The target is guanylate kinase from Planctomycetota.

Target sequence: MNGTGLLVIISGPSGAGKTTIAHEVERRVGATFSVSMTTRAQTAKDVDGQDYVFVSDERFRAEIERGGLLEWAEVFGRCYGTPREPVERAVADGRTMLLEIDVQGAVQVKEKMPDALTIFILPPDEATLLQRLRDRKREGEDQIQKRFAEARREIALARESGAYDVFIVNDDLERAIGEAEGRVRERMSASG

Starting minibinder sequence: MSEEDFEELRKKFGDEPAKFLKALERGEDPDFLDEEYKYNPRSYAYYLARNEPELREFFKVDI

Modelled complex:
């Protein structure tokens, strides 16, 4: 098979609607999400290989050392990362894979797979961002302001990183989904 | 973590951060978080690290 697939990375701050957009793109283009690797304990609710690939600390460290992860982070003693081989296999097989990750993860992945399509979802403006955060949470104003500040930092980081090919404003959800789908399909055709 | 430890975290950092830390300690998914965080706990951890300096030391990522 000579056709090449596509890795699509979707990022965005809290309140921008990135998760809804990512799931709709997955459904519309027939893609699948990457399954993350983690060192957190598997619970009775988890299905290994579907929710996560559950590994020991030693196995995770070995993957880091051999370059087996596209990106990773340690969060309060638990590691999370994107396994490289399944993504590369999907792309080599002509399939499209989605990865919803933060800006720092996207930078790591883009360095290792520069042909990945990186999309960052933006709110229309700061007032709308703030309103969406207030509408989604039953928190006090202090916590809403902290989330708002973090969302603004994430936008700034995305712009400054140089990692993102496309910025999409979610001014209207259906329009934003259509734009994201269109950009993915455009790259799927160019890869082929 | 003890119930006393949980209450101290809740008073200091708020209900949601305390529940998140408790879930991580137990190896559980933070199902109580918004859609944008419950499937990507790393994003919530970055939020905490930037806004709660006393918790930052537990992250090994470039922030």
């Amino acid at each position: 098979m000579n056709g090449t697939g596509l890795l699509v990375i979707i990022s965005g701050p809290s309140g921008a609607g990135k998760t809804t957009i990512a799931h709709e793109v997955e459904r519309r283009v027939g893609a699948t999400f990457s399954v993350s690797m983690t060192t957190r304990a598997q619970t009775a609710k988890d299905v290994d290989g579907q929710d996560y690939v559950f590994v020991s600390d030693e196995r995770f460290r070995a993957e880091i050392e051999r370059g087996g992860l596209l990106e990773w982070a340690e969060v309060f003693g638990r590691c999370y990362g994107t396994p490289r081989e399944p993504v590369e296999r999907a792309v080599a097989d002509g399939r499209t894979m989605l990865l919803e990750i933060d800006v720092q993860g996207a930078v790591q992945v883009k360095e290792k797979m520069p042909d990945a399509l990186t999309i960052f979802i933006l709110p229309p403006d700061e007032a709308t961002l703030l309103q969406r955060l207030r509408d989604r949470k039953r928190e006090g104003e202090d916590q809403i302001q902290k989330r708002f500040a973090e969302a603004r930092r994430e936008i700034a980081l995305a712009r400054e990183s140089g990692a993102y090919d496309v910025f999409i404003v979610n001014d209207d959800l259906e329009r934003a989904i259509g734009e994201a789908e269109g950009r993915v399909r455009e790259r799927m055709s160019a890869s082929g | 973590m003890s119930e006393e430890d949980f209450e101290e975290l809740r008073k200091k950092f708020g209900d949601e951060p305390a529940k998140f830390l408790k879930a991580l300690e137990r190896g559980e998914d933070p199902d109580f978080l918004d859609e944008e965080y419950k499937y990507n706990p790393r994003s919530y951890a970055y939020y905490l690290a930037r806004n709660e300096p006393e918790l930052r030391e537990f992250f090994k990522v470039d922030i």

Every structure here is computed, and every outcome rests on a prediction about the interface rather than a measured affinity.

Problem: The first step makes two edits in the binder, Leu24Asp in helix 2 and Tyr44Phe in helix 4. The starting sequence, our working design, has no reliable placement on the target, so neither old residue has known partners. Is the variant likely to gain or lose affinity?

Solution: Likely neither. Adding a charge and removing a hydroxyl leaves the placement uncertain, and the working design stays.

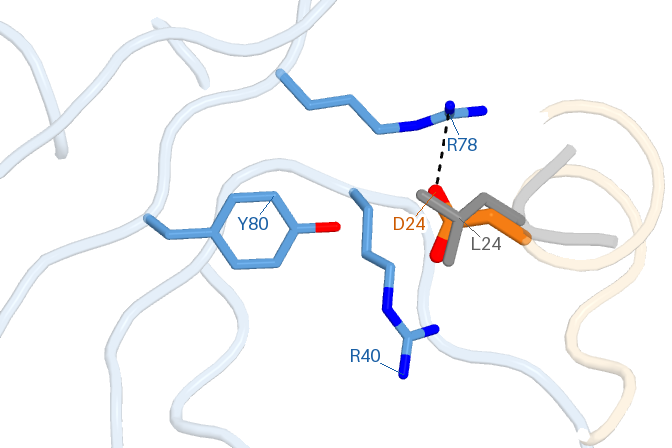
Leu24Asp near target Arg40, Arg78 and Tyr80, with the old binder laid onto the new pose; in close-ups the old side chain is gray, the new one orange and target residues blue. Here and below, any dashes link polar atoms that lie close in one sampled model; some don't hold up in repeat predictions, and the text doesn't count them.

Problem: Arg42Asp reverses a charge in binder helix 4, where the arginine has no established partner. Is the variant predicted to bind more strongly or more weakly than the working design?

Solution: More weakly, so the edit is dropped. The positive charge or long reach may matter, but there is no dependable pose to show it.

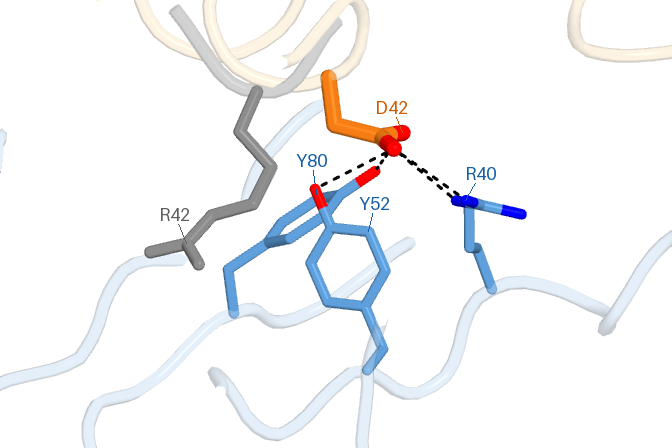
Arg42Asp near target Arg40, Tyr52 and Tyr80, with the old binder laid onto the new pose.

Problem: Glu16Tyr puts an aromatic ring in place of an acid in binder helix 2, again with no known contacts. Can the variant be expected to out-bind the working design?

Solution: No, it falls short and is set aside. Its position on the target stays unresolved, so contacts cannot explain why.

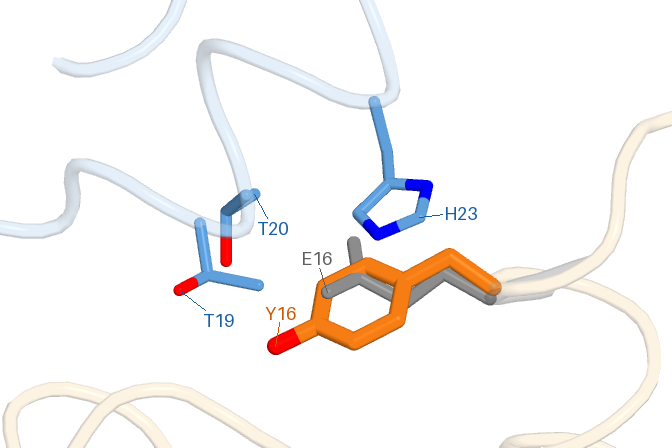
Glu16Tyr near target Thr19, Thr20 and His23, with the old binder laid onto the new pose.

Problem: Phe58Leu shrinks a hydrophobic residue in binder helix 5 whose target contacts are unknown. Is the variant predicted to be worse at binding?

Solution: Yes, it is worse, and Phe58 stays. The ring might support the binder's own fold, though no reliable complex backs that guess.

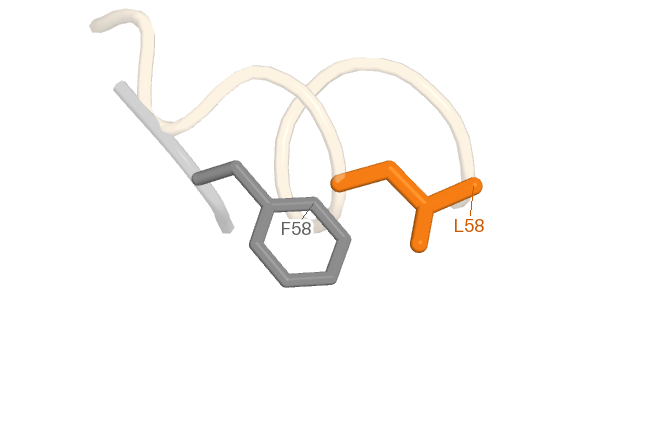
Phe58Leu, with the old binder laid onto the new pose and no target residue close enough to draw.

Problem: Lys60Glu turns a positive residue negative in binder helix 5. The lysine has no assigned partner. Is affinity likely to rise or fall?

Solution: It probably holds. The binder still finds no definite site, and the working design is unchanged.

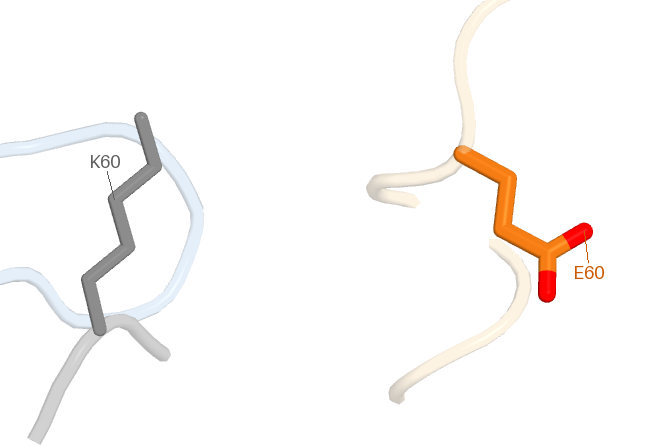
Lys60Glu, with the old binder laid onto the new pose and no target residue near enough to show.

Problem: Asn40Lys lengthens and charges the binder's loop residue just before helix 4, whose contacts are undetermined. Is this a stronger or weaker binder in the prediction?

Solution: Weaker, so Asn40 remains. Asparagine often caps the start of a helix, and losing such a cap is one possible cost, but the pose is too uncertain to say.

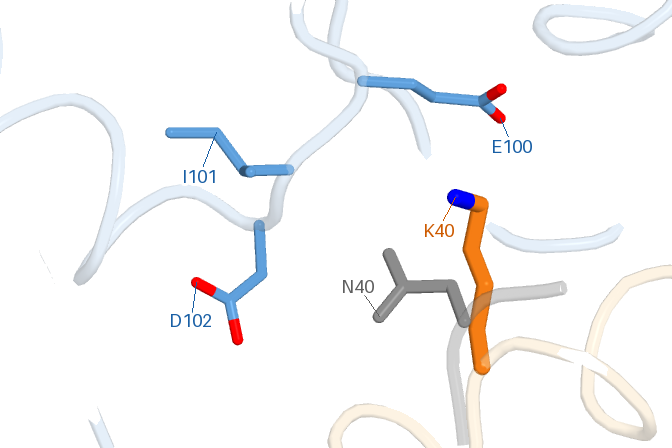
Asn40Lys with target Glu100, Ile101 and Asp102.

Problem: This step pairs Asp31Pro, in a binder loop, with Arg50Gln in helix 4. Neither old residue can be tied to the target. Can the variant out-bind the working design in the model?

Solution: No, it falls short, and both edits are dropped. Two charges vanish and the loop stiffens at once, and with no settled pose neither edit can be singled out.

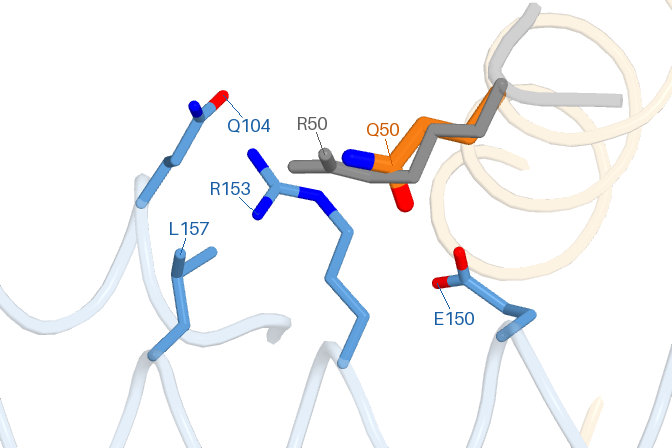
Arg50Gln with target Gln104, Glu150, Arg153 and Leu157.

Problem: Asp29Ser and Glu52Gln neutralize acids in two binder loops, neither with known partners. Is the variant expected to be worse at binding?

Solution: No, it is about equivalent. The placement remains doubtful, and neither edit is kept.

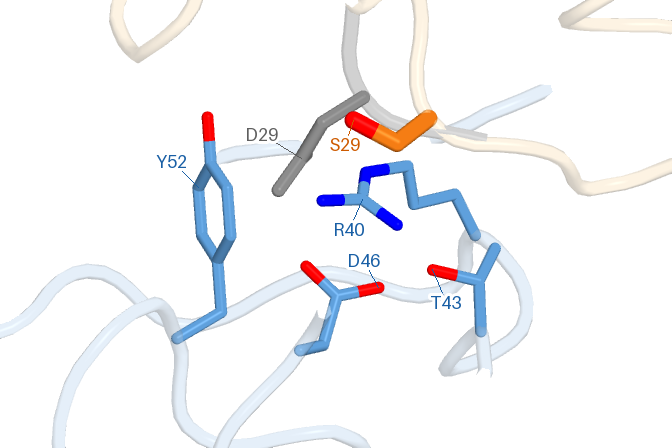
Asp29Ser with target Arg40, Thr43, Asp46 and Tyr52.

Problem: Gly27Ala adds a methyl group in the loop after binder helix 2, where the glycine's contacts are unknown. Is the variant likely to gain or lose affinity?

Solution: Likely to lose it, so Gly27 stays. There are no trustworthy contacts to consult, but glycine allows backbone turns that other residues strain to make, and this loop may need one.

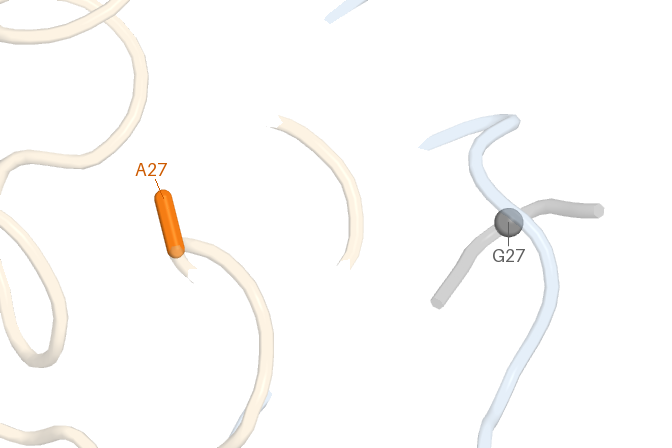
Gly27Ala, with the old binder laid onto the new pose and no target residue within drawing range.

Problem: Asp29Trp puts a large ring in that same binder loop, while Arg42Asn removes a charge from helix 4. Neither old residue has a defined partner. Is predicted binding stronger or weaker?

Solution: Neither; it is about on par, still without a firm pose, and the edits are left behind. Position 42 may tolerate a neutral residue better than an acid, or the two edits may offset each other.

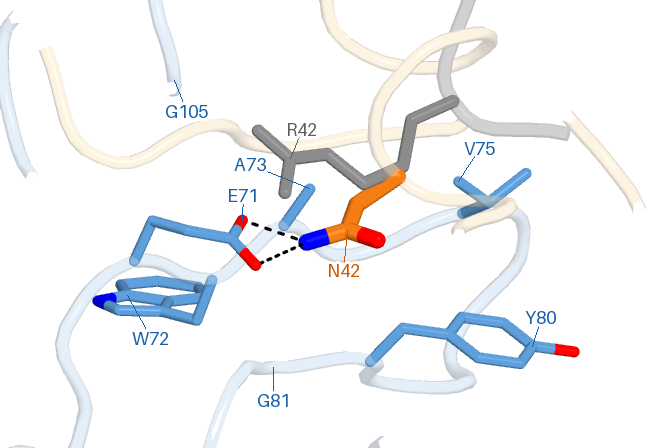
Arg42Asn with target Glu71, Trp72, Ala73, Val75, Tyr80, Gly81 and Gly105.

Problem: Glu36Leu makes an acidic position in binder helix 3 hydrophobic. The glutamate has no established contacts. Can the variant be expected to out-bind the working design?

Solution: No, it falls short, and Glu36 is retained. The complex is too ill defined to supply a reason.

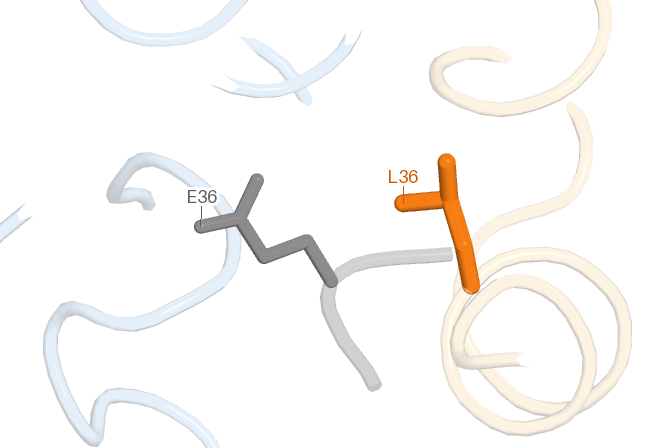
Glu36Leu, with the old binder laid onto the new pose and no target residue close enough to appear.

Problem: Tyr39Glu in binder helix 3 comes with Asp62Asn in helix 5. Neither old residue has a known place on the target. Is the variant predicted to be worse at binding?

Solution: No, it is better, and it becomes the working design. The binder now has a credible pose, in which Glu39 just grazes target Thr19 and His23 and Asn62 makes no consistent contact. Such thin contacts do not explain the gain, and we cannot tell which edit is responsible.

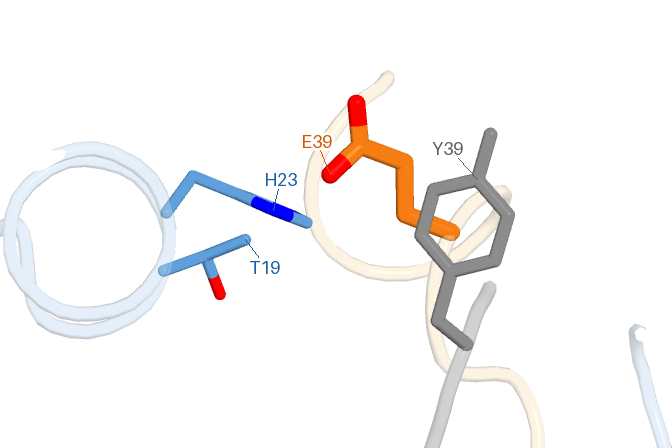
Tyr39Glu with target Thr19 and His23.

Problem: Leu24Tyr and Phe59Ser come together. Binder Leu24, in helix 2, rests against target Arg40 and Arg78, while binder Phe59, in helix 5, lies against target Phe76. Is the variant likely to gain or lose affinity?

Solution: Likely to lose it, and both edits are dropped. The pose becomes uncertain again. Serine cannot replace the ring contact with target Phe76, and tyrosine may be too bulky at position 24; either could account for the loss.

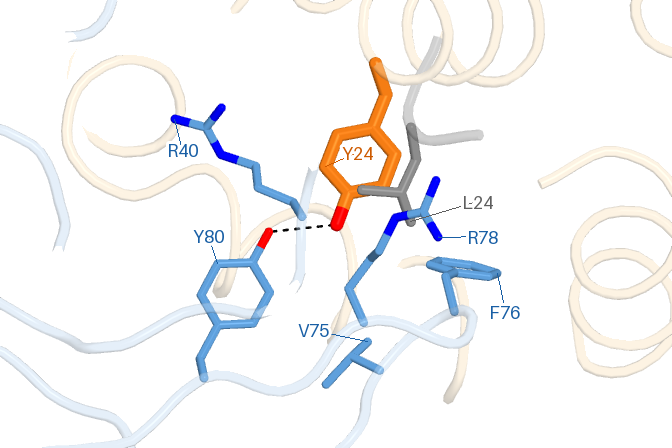
Leu24Tyr with target Arg40, Val75, Phe76, Arg78 and Tyr80.

Problem: Pro30Phe changes a binder loop residue that makes no lasting contact with the target. Is the variant predicted to be a stronger or weaker binder?

Solution: Much stronger, and it becomes the working design. Phe30 settles against target Arg40 and Thr43, and binder Leu24 gains a hydrogen bond with target Ala41, backbone to backbone. Binder Asp29 gives up its hydrogen bond to target Thr43 and its packing against Thr43 and Lys45.

An aromatic face suits the flat charged group and hydrocarbon stem of an arginine, so the ring probably anchors this loop. Removing proline may also let the backbone fit the target more closely.

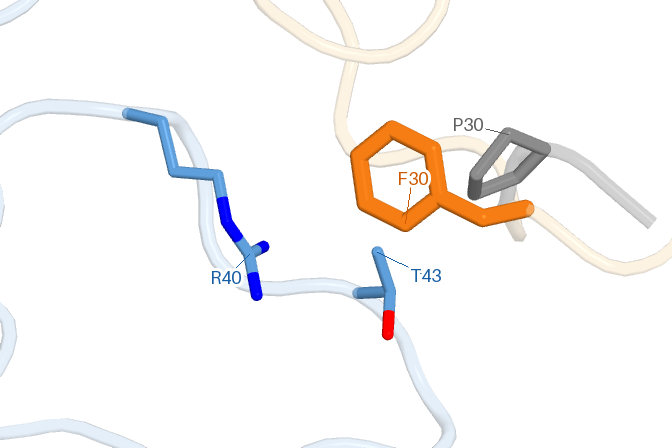
Pro30Phe with target Arg40 and Thr43.

Problem: Ala45Ile enlarges a residue in binder helix 4 that sits against target Val75. Can the variant out-bind the working design in the prediction?

Solution: No, it falls far short and is discarded. Ile45 reaches target Tyr80 as well as Val75, but the whole binder shifts. Binder Leu24 picks up target Val75 and Tyr80, and binder Glu25 makes a backbone hydrogen bond to target Arg78. In exchange, Leu24 loses target Arg40 and the backbone bond with Ala41, and binder Phe30 leaves target Thr43.

The space beside target Val75 seems to fit little more than a methyl group. Extra hydrophobic contact is apparently a poor trade if it dislodges the neighboring loop.

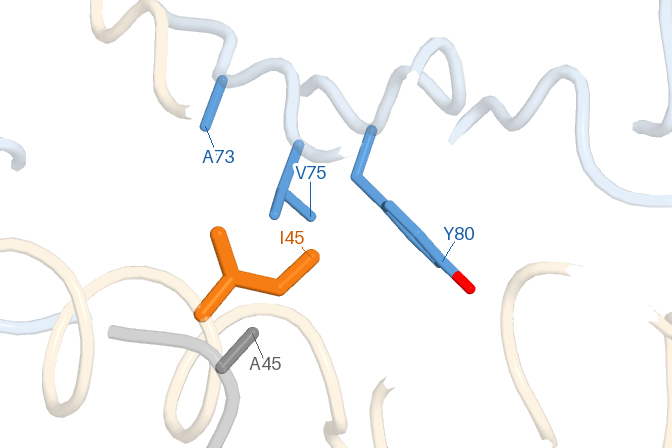
Ala45Ile with target Ala73, Val75 and Tyr80.

Problem: Pro41Leu alters the start of binder helix 4, where the proline only brushes target Arg40 and Tyr52. Is the variant expected to be worse at binding?

Solution: Yes, far worse, so Pro41 stays. Leu41 finds no stable partner, and the binder moves. Binder Phe20 meets target Phe76, and binder Asp34 escapes the like charge of target Glu139, but the backbone bond from binder Leu24 to target Ala41 goes, as does the contact of binder Phe30 with target Thr43. Proline's compact, rigid ring likely sets the start of the helix, a role its light contacts understate.

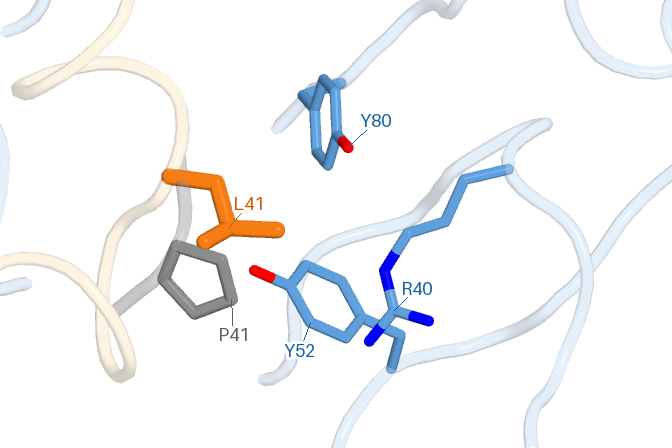
Pro41Leu with target Arg40, Tyr52 and Tyr80.

Problem: Gly27Gln is paired with Ala45Ser. Binder Gly27 skims the target loop from Ala41 to Ala44, and binder Ala45 touches target Val75. Is the variant likely to gain or lose affinity?

Solution: Likely to lose a great deal, and neither edit is kept. Gln27 leans on target Ala41, and Ser45 touches target Val75 and Phe76. Elsewhere, binder Leu24 forms a backbone hydrogen bond to target Arg78, binder Arg42 a salt bridge with target Asp102, and binder Val61 a contact with target Phe76. Yet Leu24 again loses target Arg40 and Ala41, and binder Phe30 loses target Thr43.

Glutamine may crowd the loop or strain its turn, and serine brings a hydroxyl to a hydrophobic patch. The effects cannot be separated, though enlarging either position alone has also lowered predicted binding.

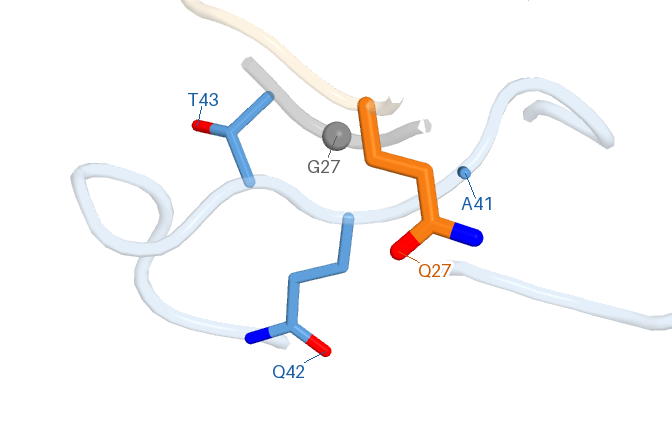
Gly27Gln with target Ala41, Gln42 and Thr43.

Problem: Arg50Asn shortens and neutralizes a residue in binder helix 4. The arginine forms salt bridges with target Asp102 and Glu150 and also lies against Glu150. Is predicted binding stronger or weaker?

Solution: Stronger, and the edit is carried forward. Asn50 hydrogen-bonds to target Glu150 and nestles against Glu150 and Arg153. Binder Arg42 takes up the salt bridge with target Asp102, and binder Pro41 closes onto target Arg40. Binder Glu36 loses a salt bridge with target Lys18, and binder Tyr46 loses contact with target Ala73.

A short amide probably suits this mixed-charge spot, engaging target Glu150 without putting a positive charge near Arg153. Glutamine appeared here only alongside Asp31Pro, in a binder with no settled pose, so it offers no clean comparison.

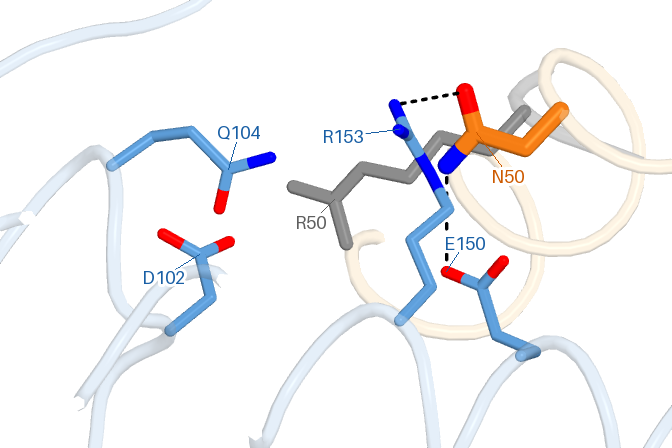
Arg50Asn with target Asp102, Gln104, Glu150 and Arg153.

The best design overall carries Pro30Phe, Tyr39Glu, Arg50Asn and Asp62Asn. It is predicted to bind far better than the start, and its modelled interface is confident.

Final sequence: MSEEDFEELRKKFGDEPAKFLKALERGEDFDFLDEEYKENPRSYAYYLANNEPELREFFKVNI

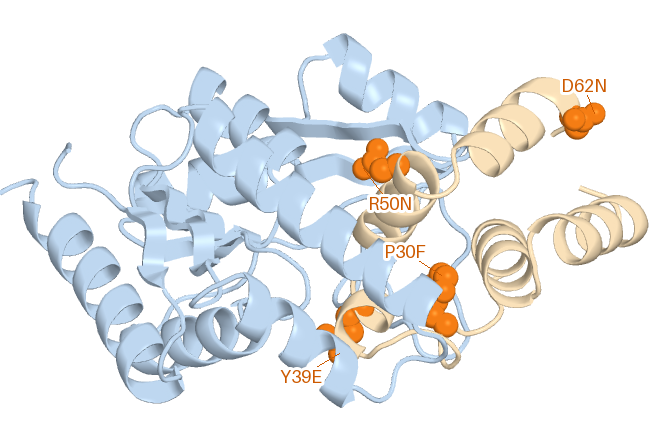
The whole final complex, with the target pale blue, the binder pale orange and side chains that differ from the start as orange spheres.

What, then, does this target want? The predictions favor a close fit along its loop from Arg40 to Lys45: an aromatic ring at binder position 30, leucine at 24 with its backbone bonded to target Ala41, and an acid at 31 facing target Lys45. They also favor hydrophobic cover for target Phe76, supplied by binder Leu21, Leu48, Ala49, Leu55 and Phe59, with binder Ala45 and Tyr46 against target Val75.

Around these patches, the modelled interface matches charges, though most of these pairings are not tested individually in that pose. Binder Glu16 and Asp34 pair with target Arg147, binder Glu36 with target Arg136, and binder Glu52 with target Lys146, while binder Arg42 meets target Glu71 and Asp102. Binder Tyr37 and Tyr47 lie along target Arg147, and the short amides of binder Asn50 and Asn51 hydrogen-bond to target Glu150.

The predictions favor keeping binder Gly27 and Ala45 small and Pro41 rigid. Above all, they argue against edits that pull binder Leu24 and Phe30 away from target Ala41 and Thr43, since every large predicted loss breaks those contacts, whatever it gains elsewhere.